A tryptophan, the only one in the chain, lies among helical leucines and isoleucines at the binding site considered here, with acidic side chains nearby. The target is FliS, a flagellar secretion chaperone from Rhodobacterales, and the binder is a nanobody.

Target sequence: MTISLARSRYRQAEAVGHPRIDDPHEVISVTLRELHRSLDVMVAARAKDRLPPEEHSSRALTAIYILQSSLDMERGADIAELLMQLYEFARQQVLASIRKDESALLVEARDSIADILEAWRGIGPQVKGQGK

Starting nanobody: QVQLVESGGGLVQAGGSLRLSCAASGYTSGIFAIGWFRQAPGKEREGVAAMFKPLDSTLYADSVKGRFTISRDKGKNTVYLQMDSLKPEDTATYYCAAGTLVGGYLDYNQWGQGTQVTVSS

Predicted complex (target, then binder):
Amino acid sequence: MTISLARSRYRQAEAVGHPRIDDPHEVISVTLRELHRSLDVMVAARAKDRLPPEEHSSRALTAIYILQSSLDMERGADIAELLMQLYEFARQQVLASIRKDESALLVEARDSIADILEAWRGIGPQVKGQGK
Amino acid sequence: QVQLVESGGGLVQAGGSLRLSCAASGYTSGIFAIGWFRQAPGKEREGVAAMFKPLDSTLYADSVKGRFTISRDKGKNTVYLQMDSLKPEDTATYYCAAGTLVGGYLDYNQWGQGTQVTVSS
Repeated sequence: MTISLARSRYRQAEAVGHPRIDDPHEVISVTLRELHRSLDVMVAARAKDRLPPEEHSSRALTAIYILQSSLDMERGADIAELLMQLYEFARQQVLASIRKDESALLVEARDSIADILEAWRGIGPQVKGQGK
Repeated sequence: QVQLVESGGGLVQAGGSLRLSCAASGYTSGIFAIGWFRQAPGKEREGVAAMFKPLDSTLYADSVKGRFTISRDKGKNTVYLQMDSLKPEDTATYYCAAGTLVGGYLDYNQWGQGTQVTVSS
């Protein structure tokens, strides 16, 4: 599932020696970091009884869209379904926060994204050799 | 390196219940999932249930949904599989396994030795 996405974008990144925003693994890593950062800002703001700057909520929703759109559900792996559900959970909490719902589970959303990011960053170059 | 020890297997009548335990010891950093698998004689090993680090999310095989429940003890590195309404078809060796996320795939690379569950008619 993620490998299918990675192989597609990895072909585009075969150009030698260039920084690769289109490296599929790096794109997902950057997106997860941005989502985590935005969620962390939202958590900190709520701890001070303040709304976060609107740009952080917008960035969070954009990041979630990218992450959900990058999943290859056609391949049917259980991990893809799990990740879709986790990203949807995060999206719902961001939307609840935008609506000023104090019950929004922002900490839980942030921490779930941190868990995924930690696991994702540990797999860098190993993805390149799988299936070959 | 993590070590996994299953326990709780045994012989039970159809309709009965068993609770399996998977105790993890050693180096547990980096584990993304604990899964339960089973293998009946002459059959391929199949996934039964899994618990994942984010939100303690769970997934179940269709054949066990509503009958089996995976859970964990937060204070102890132990994962449980509660098996209710057992059927003869559930007879198998049950294994727990620890998985890490590799290349966007869940790689179950550490396994216990297994515990036998036998469900009699």

All structures and outcomes here are computed, and none has been confirmed by experiment. Numbering runs sequentially along each chain, not by an antibody scheme.

At the outset, the nanobody's Phe32 (CDR1) and Leu101 (CDR3) rest on target Ala119, while CDR2 covers target Leu82, Leu86, Phe89 and Asp115. Each step mutates the template, meaning the best design so far. Mutated residues always belong to the nanobody.

## Step 1: Asn109 to Asp

Asn109, in CDR3, has no lasting contact with the target. Introducing Asp boosts predicted binding, and the variant becomes the template.

Asp109 makes no lasting contact either, but the nanobody shifts, bringing its Leu101 onto target Trp120 and its Leu106 onto target Ile79. The benefit is probably indirect.

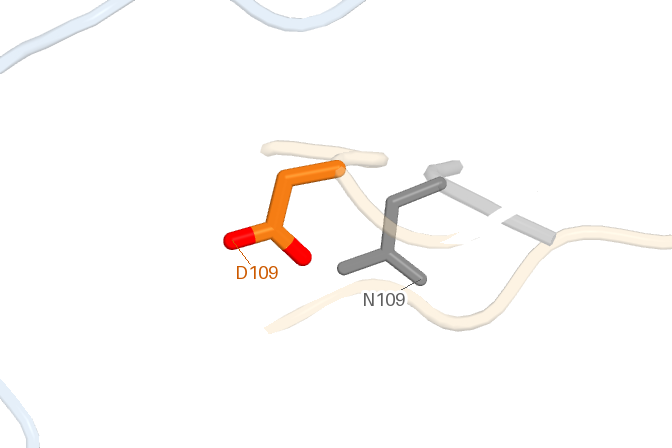
Asn109 to Asp, with no target residue near enough to draw; in the close-ups, old side chains are gray, new ones orange and target residues blue. These views use one predicted model apiece and draw its polar contacts as dashes; the discussion ignores those that don't recur across predictions.

## Step 2: Phe32 to Trp, Leu55 to Met, Asp107 to Leu

Phe32 lies against target Ile79, Leu82, Ile116 and Ala119, and Leu55 against target Leu86, Phe89 and Ser112. Asp107 has no regular partner. The model indicates severely impaired binding, so the template stays.

No reliable complex emerges. Trp may be too large for the hydrophobic patch beneath Phe32, although the mutations cannot be judged separately.

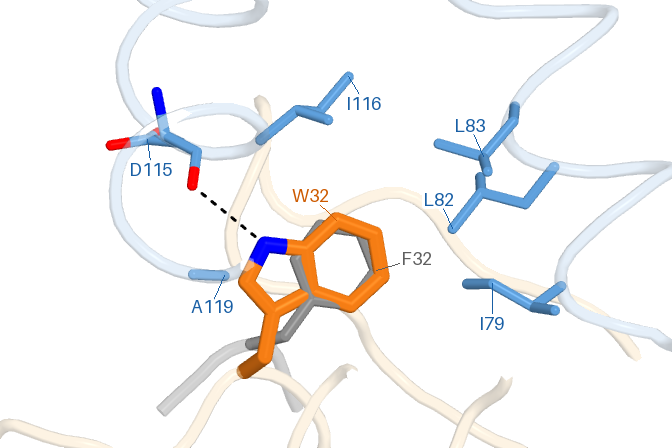
Phe32 to Trp beside target Ile79, Leu82, Ile116 and Ala119.

## Step 3: Phe32 to Met, Pro54 to Phe, Ser57 to Thr

Phe32 covers that same patch. In CDR2, Pro54 touches target Leu86, Ser112 and Asp115, while Ser57 grazes Leu82 and Leu86. The calculation suggests far poorer binding, and the variant is dropped.

Its position on the target is uncertain. Losing a flat aromatic ring and replacing a compact proline with a bulky residue could each spoil the fit.

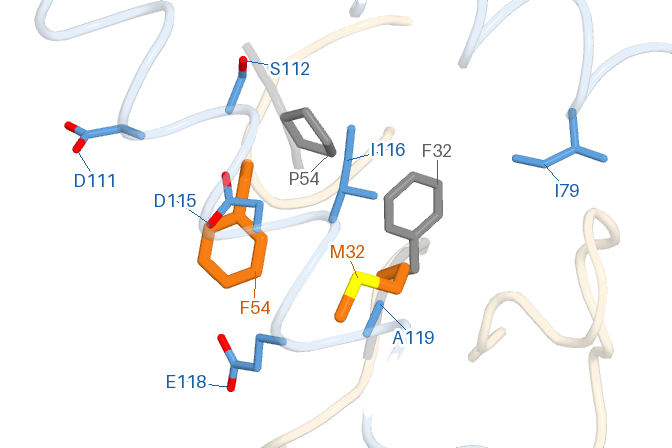
Pro54 to Phe and Phe32 to Met, overlaid on the template's pose near target Ile79, Ser112, Asp115 and Ala119.

## Step 4: Ser57 to Ile, Asp107 to Val

Ser57 only brushes target Leu82 and Leu86, and Asp107 has no persistent contact. With these mutations, the modelled complex seems more tightly bound, and both enter the template.

Ile57 packs against both leucines, plausibly because a longer nonpolar side chain suits them, while Val107 finds no partner. The pose shifts: the nanobody's Leu101 forms backbone hydrogen bonds with target Ala119 and Arg121, and its Val102 meets Arg121, though its Leu55 leaves Ser112. Either mutation may contribute.

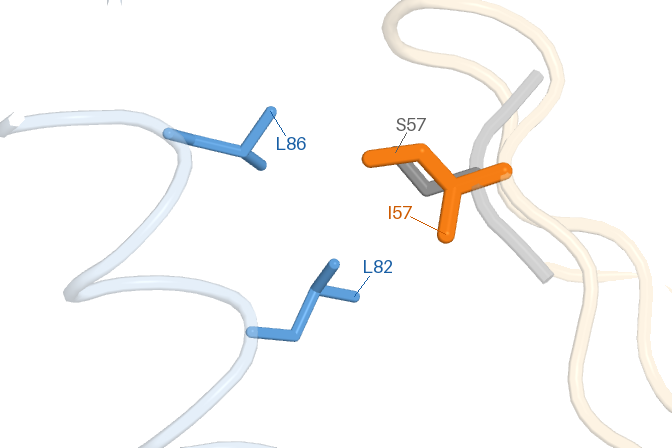
Ser57 to Ile beside target Leu82 and Leu86.

## Step 5: Phe32 to Leu

Phe32 spans target Ile79, Leu82, Ile116 and Ala119. The predicted consequence of Leu for complex formation is a large loss, and Phe is retained.

Leu32 reaches only Ile116 and Ala119. The nanobody moves, losing Leu101's backbone hydrogen bonds and the salt bridge from its Lys53 to target Glu118. Hydrophobicity alone appears insufficient here: the patch seems to need the breadth of a phenyl ring.

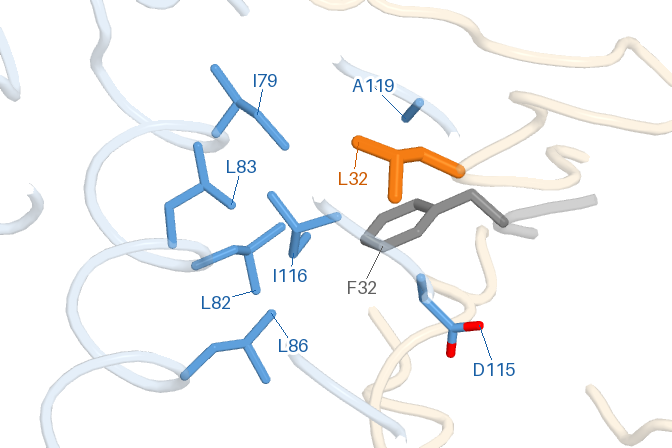
Phe32 to Leu among target Ile79, Leu82, Ile116 and Ala119.

## Step 6: Gly104 to Ala

Gly104, in CDR3, lightly touches target Ile79, Leu83 and Trp120. Placed in the template, Ala impairs predicted binding and is not kept.

Ala104 merely grazes Ile79 and Trp120, while the nanobody loses the Leu101 hydrogen bond to target Ala119 and the Val102 contact with Arg121. The methyl group may disturb the loop without reaching far enough to add useful packing.

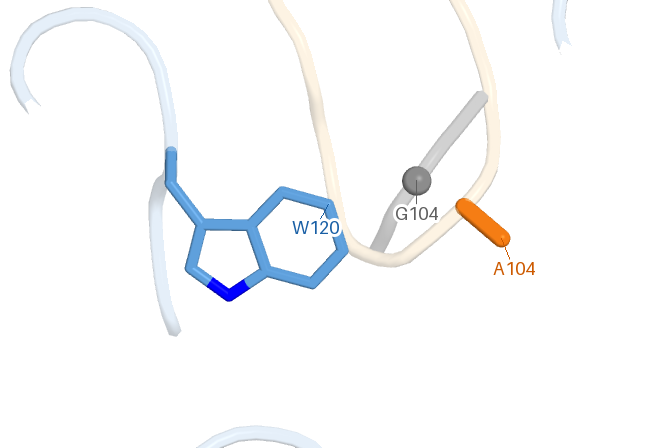
Gly104 to Ala beside target Trp120.

## Step 7: Lys53 to Leu, Gly103 to Ser

Lys53 forms salt bridges with target Asp115 and Glu118, and Gly103 makes a backbone hydrogen bond with target Arg121. The model reports greatly impaired binding, leaving the template unchanged.

No dependable pose is found. Removing a positive charge from beside two carboxylates is a plausible cause, though Ser103 may share the blame.

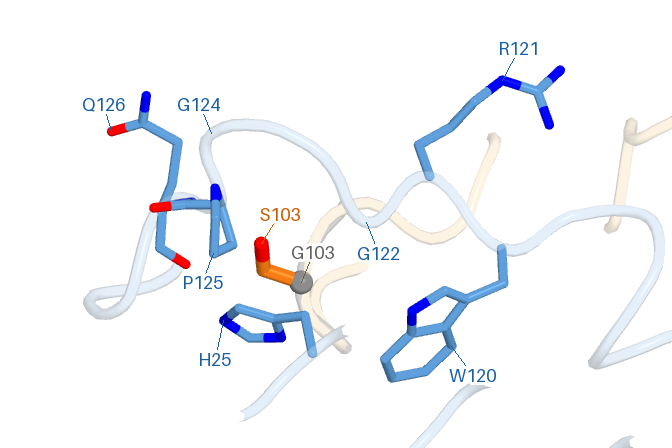
Gly103 to Ser, overlaid on the template's pose near target His25, Trp120 and Arg121.

## Step 8: Lys53 to Ser, Val107 to Asp

Lys53 pairs with the same acidic residues, whereas Val107 has no stable contact. The prediction is for much poorer binding, and neither mutation is adopted.

Again the complex cannot be placed with confidence. Earlier templates tolerated Asp107, so suspicion falls on losing the lysine, whose reach and charge serine lacks.

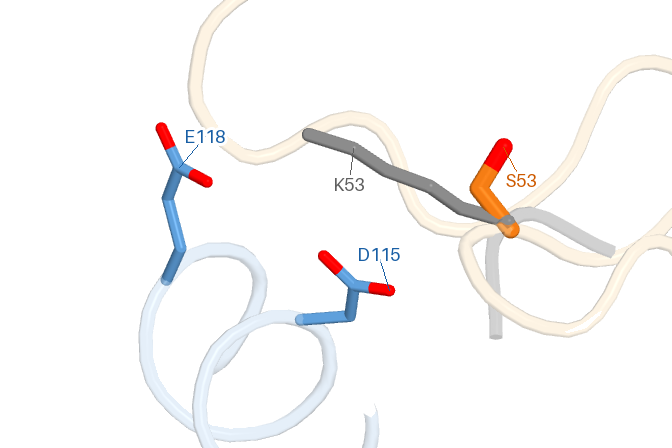
Lys53 to Ser, overlaid on the template's pose beside target Asp115 and Glu118.

## Step 9: Gly103 to Ile, Tyr105 to Lys

Gly103 hydrogen-bonds to the backbone of target Arg121, and Tyr105 leans on target Val127. With this pair, the computed complex seems more loosely bound, so the template stands.

Ile103 just reaches target His25, and Lys105 skims Ile79. The pose changes, and the nanobody's Leu101 and Val102 lose their backbone bonds and Arg121 packing, respectively. A branched residue may constrain the loop, but the lost tyrosine could matter too.

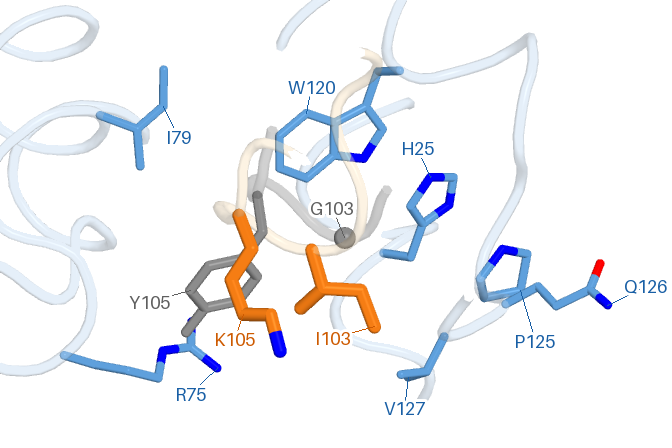
Tyr105 to Lys and Gly103 to Ile near target His25, Ile79, Trp120 and Val127.

## Step 10: Phe52 to Leu

Phe52, in CDR2, rests on target Leu82. The expected effect on complex formation is a large loss, and the mutation is discarded.

The model settles on no trustworthy arrangement. One neighbouring leucine hardly explains so large an effect; the phenyl ring may also support the nanobody's own loops.

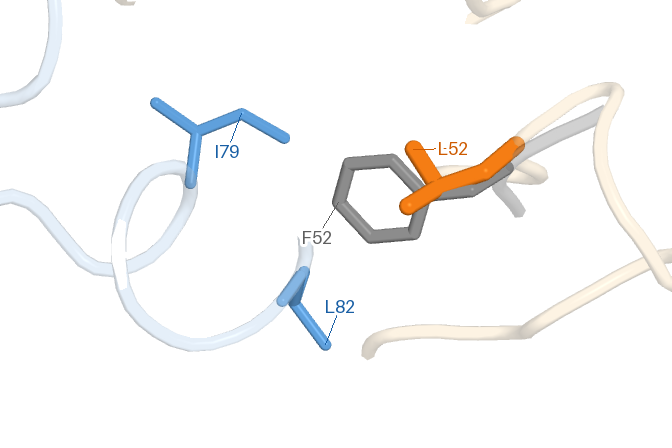
Phe52 to Leu beside target Ile79 and Leu82.

## Step 11: Phe52 to Trp, Tyr105 to Arg

Phe52 contacts target Leu82, and Tyr105 contacts target Val127. Swapped into the template, these mutations sharply weaken predicted binding and are set aside.

The pose is again unreliable. Together with the previous step, this hints that position 52 needs a particular size and shape, although Arg105 clouds the comparison.

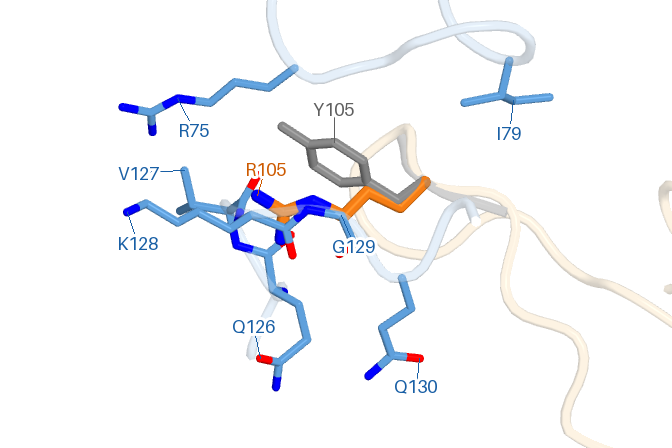
Tyr105 to Arg, overlaid on the template's pose near target Arg75, Ile79 and Val127.

## Step 12: Ile57 to Lys, Leu59 to Ile, Gly104 to Tyr

Ile57 lies on target Leu82 and Leu86, Leu59 brushes target Asp78, and Gly104 grazes target Ile79, Leu83 and Trp120. The model gives greatly improved binding, and all three join the template.

Tyr104 packs against target Leu71, Leu83 and Trp120 and hydrogen-bonds to Ser70. Lys57 keeps the leucine contacts, presumably through its hydrocarbon stem, and hydrogen-bonds to target Gln85. Ile59 has no regular partner. In the shifted pose, the nanobody's Leu55 gains target Glu108 and Ser112, while its Lys53 loses the Asp115 salt bridge and its Leu101 loses Trp120 and the Ala119 hydrogen bond.

Tyrosine plausibly fills a hydrophobic recess that alanine could not, though its share of the gain is not isolated.

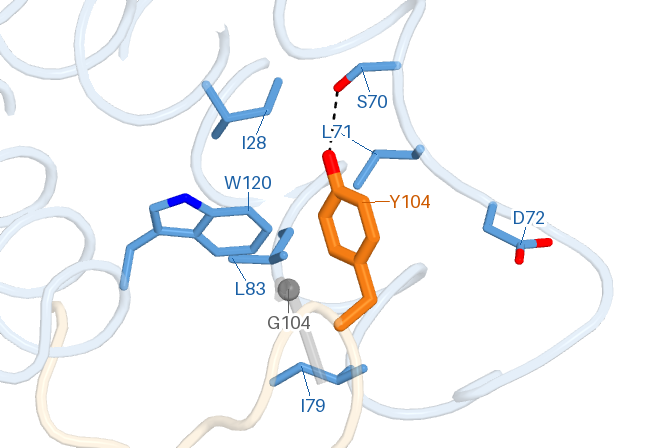
Gly104 to Tyr among target Ser70, Leu71, Leu83 and Trp120.

## Step 13: Tyr104 to Lys, Tyr105 to Leu

Tyr104 occupies the recess by target Trp120, and Tyr105 now lies on target Gly76. The calculation points to far poorer binding, so both tyrosines remain.

Lys104 touches Trp120 and hydrogen-bonds to the Ser70 backbone, but misses Leu71 and Leu83. Leu105 only skims target Arg75 and Ile79. A slender, charged chain probably fills the recess poorly, though both mutations may cost something.

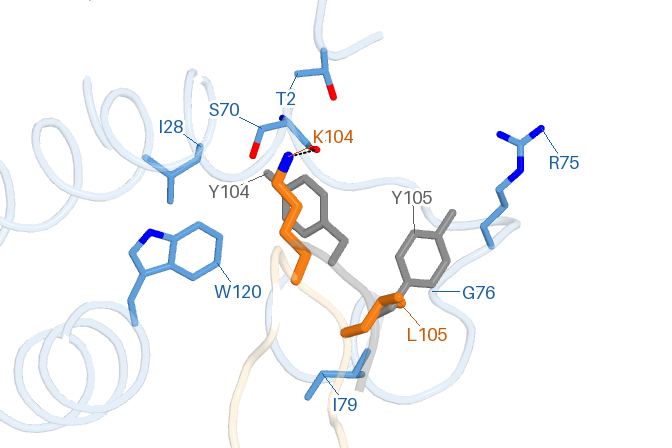
Tyr104 to Lys and Tyr105 to Leu near target Ser70, Arg75, Ile79 and Trp120.

## Step 14: Pro54 to Val

Pro54 sits against target Leu86, Ser112 and Asp115. With Val, the predicted complex seems much more loosely bound, and proline is kept.

Val54 contacts Leu82 and Leu86 instead. As the nanobody shifts, its Phe32 leaves target Ile116, its Lys53 loses the Glu118 salt bridge, and its Leu55 leaves Glu108. Proline's rigid ring probably holds CDR2 in a shape that serves its neighbours.

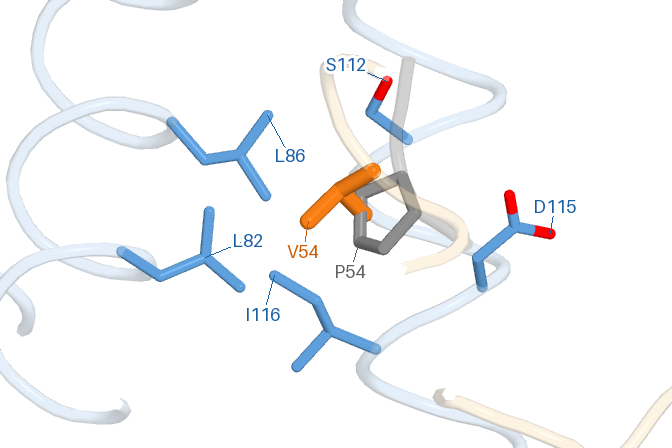
Pro54 to Val near target Leu82, Leu86, Ser112 and Asp115.

## Step 15: Ile59 to Tyr, Gly103 to Asp

Ile59 has no lasting contact, and Gly103 now only brushes target Trp120. The computed result for complex formation is a gain, and both mutations pass into the template.

Tyr59 has no steady partner, and Asp103 merely grazes target His25 and Trp120. These contacts do not explain the improvement.

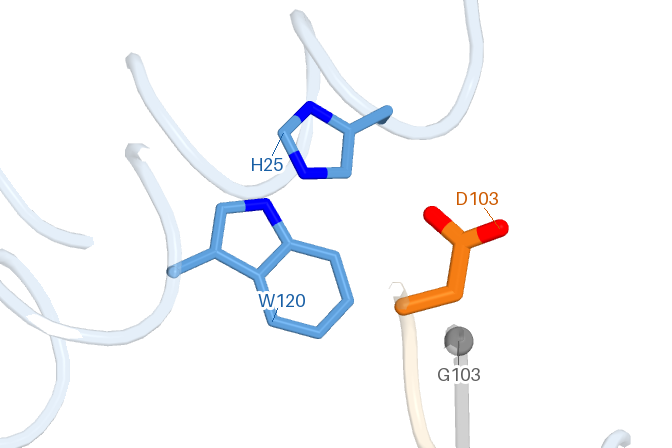
Gly103 to Asp beside target His25 and Trp120.

## Step 16: Ser29 to Gly, Leu55 to Arg

Ser29, in CDR1, hydrogen-bonds to target Glu118, and Leu55 touches target Leu86, Phe89, Glu108 and Ser112. Introducing the pair severely impairs predicted binding, and it is rejected.

Gly29 loses the hydrogen bond. Arg55 retains only Leu86 and Phe89, forming no salt bridge with Glu108, and the nanobody's Leu101 leaves target Ile79. Both the missing hydroxyl and a charge on a hydrophobic surface may contribute.

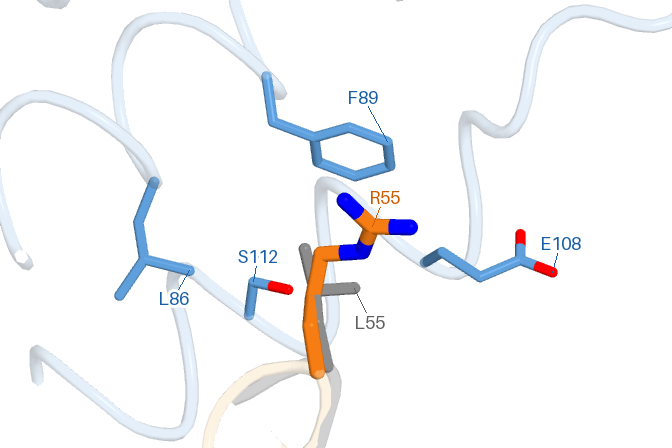
Leu55 to Arg near target Leu86, Phe89, Glu108 and Ser112.

## Step 17: Ser29 to His, Tyr104 to Phe

Ser29 bonds to target Glu118, while Tyr104 bonds to target Ser70 and packs against Leu71, Glu74, Leu83 and Trp120. The model indicates impaired binding, and the template is retained.

The pose shifts. His29 lies along target Gly122, Ile123 and Gly124, hydrogen-bonding to the Gly122 backbone. Phe104 contacts target Ile28, Leu71 and Trp120 but cannot bond to Ser70. Each mutation removes a hydroxyl, and the new contacts apparently do not compensate.

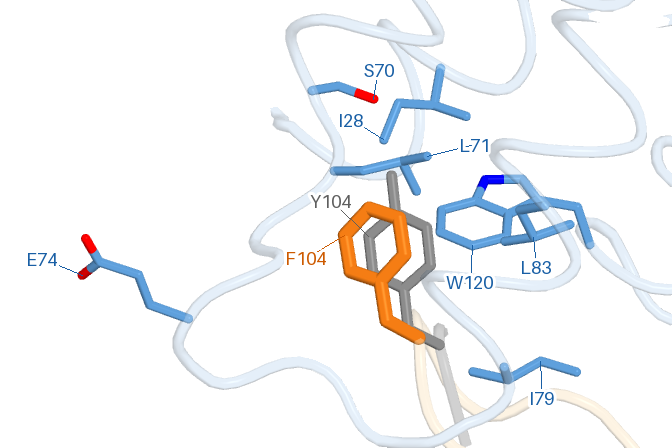
Tyr104 to Phe among target Ile28, Ser70, Leu71 and Trp120.

## Step 18: Tyr27 to Thr, Phe32 to Asp, Tyr108 to Asn

Tyr27 rests on target Gly124 and Pro125, and Phe32 on target Leu82, Ile116 and Ala119. The nanobody's Tyr108 has no persistent contact. The calculation suggests far poorer binding, and the template is unchanged.

No credible pose results. A carboxylate on the hydrophobic patch is a likely liability, though losing either tyrosine may add to it.

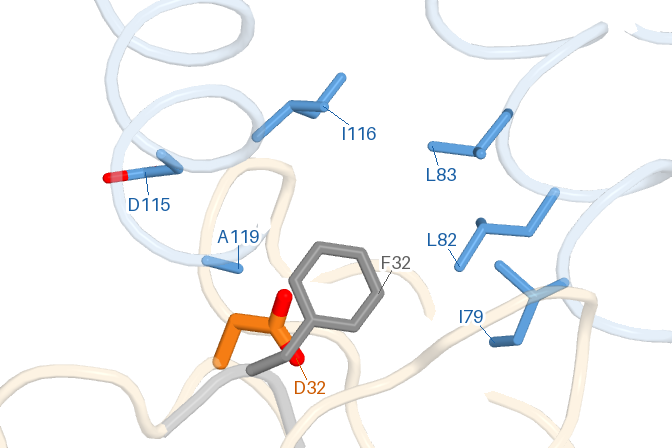
Phe32 to Asp, overlaid on the template's pose near target Leu82, Ile116 and Ala119.

## What the target favors

The best design is the template from step 15. It carries Lys57, Tyr59, Asp103, Tyr104, Val107 and Asp109, has a confidently modelled interface, and is predicted to bind far better than the starting nanobody.

Final sequence: QVQLVESGGGLVQAGGSLRLSCAASGYTSGIFAIGWFRQAPGKEREGVAAMFKPLDKTYYADSVKGRFTISRDKGKNTVYLQMDSLKPEDTATYYCAAGTLVDYYLVYDQWGQGTQVTVSS

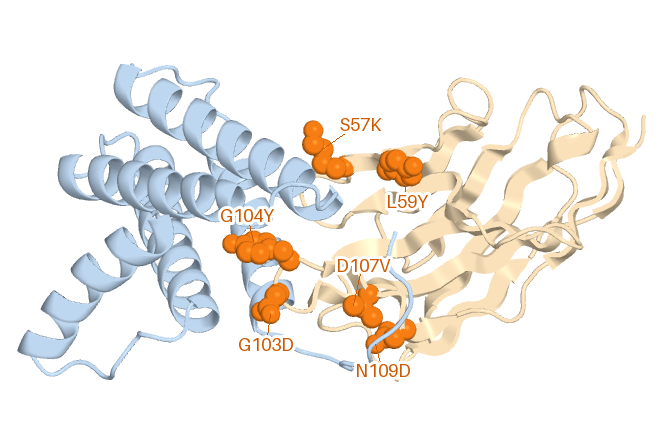
The final complex, with the target pale blue, the nanobody pale orange and side chains that differ from the start as orange spheres.

The predictions favor aromatic rings on the target's hydrophobic helical face: Phe32 over Leu82, Ile116 and Ala119, Phe52 on Leu82, and Tyr104 beside Trp120 with its hydroxyl at Ser70. In CDR2, they favor a rigid Pro54, a nonpolar Leu55 against target Leu86 and Phe89, and a side chain at 57 long enough to lie on Leu82 and Leu86. The nanobody's Leu101 and Leu106 cover target Ile79, while its Lys53 and Ser29 supply a positive charge and a hydroxyl for target Glu118.

The clearest changes to avoid, each predicted to be harmful on its own, are Leu at 32 or 52, Val at 54 and Ala at 104. Combined mutations also argue, less directly, against removing the charge at 53 or placing one at 32, 55 or 104.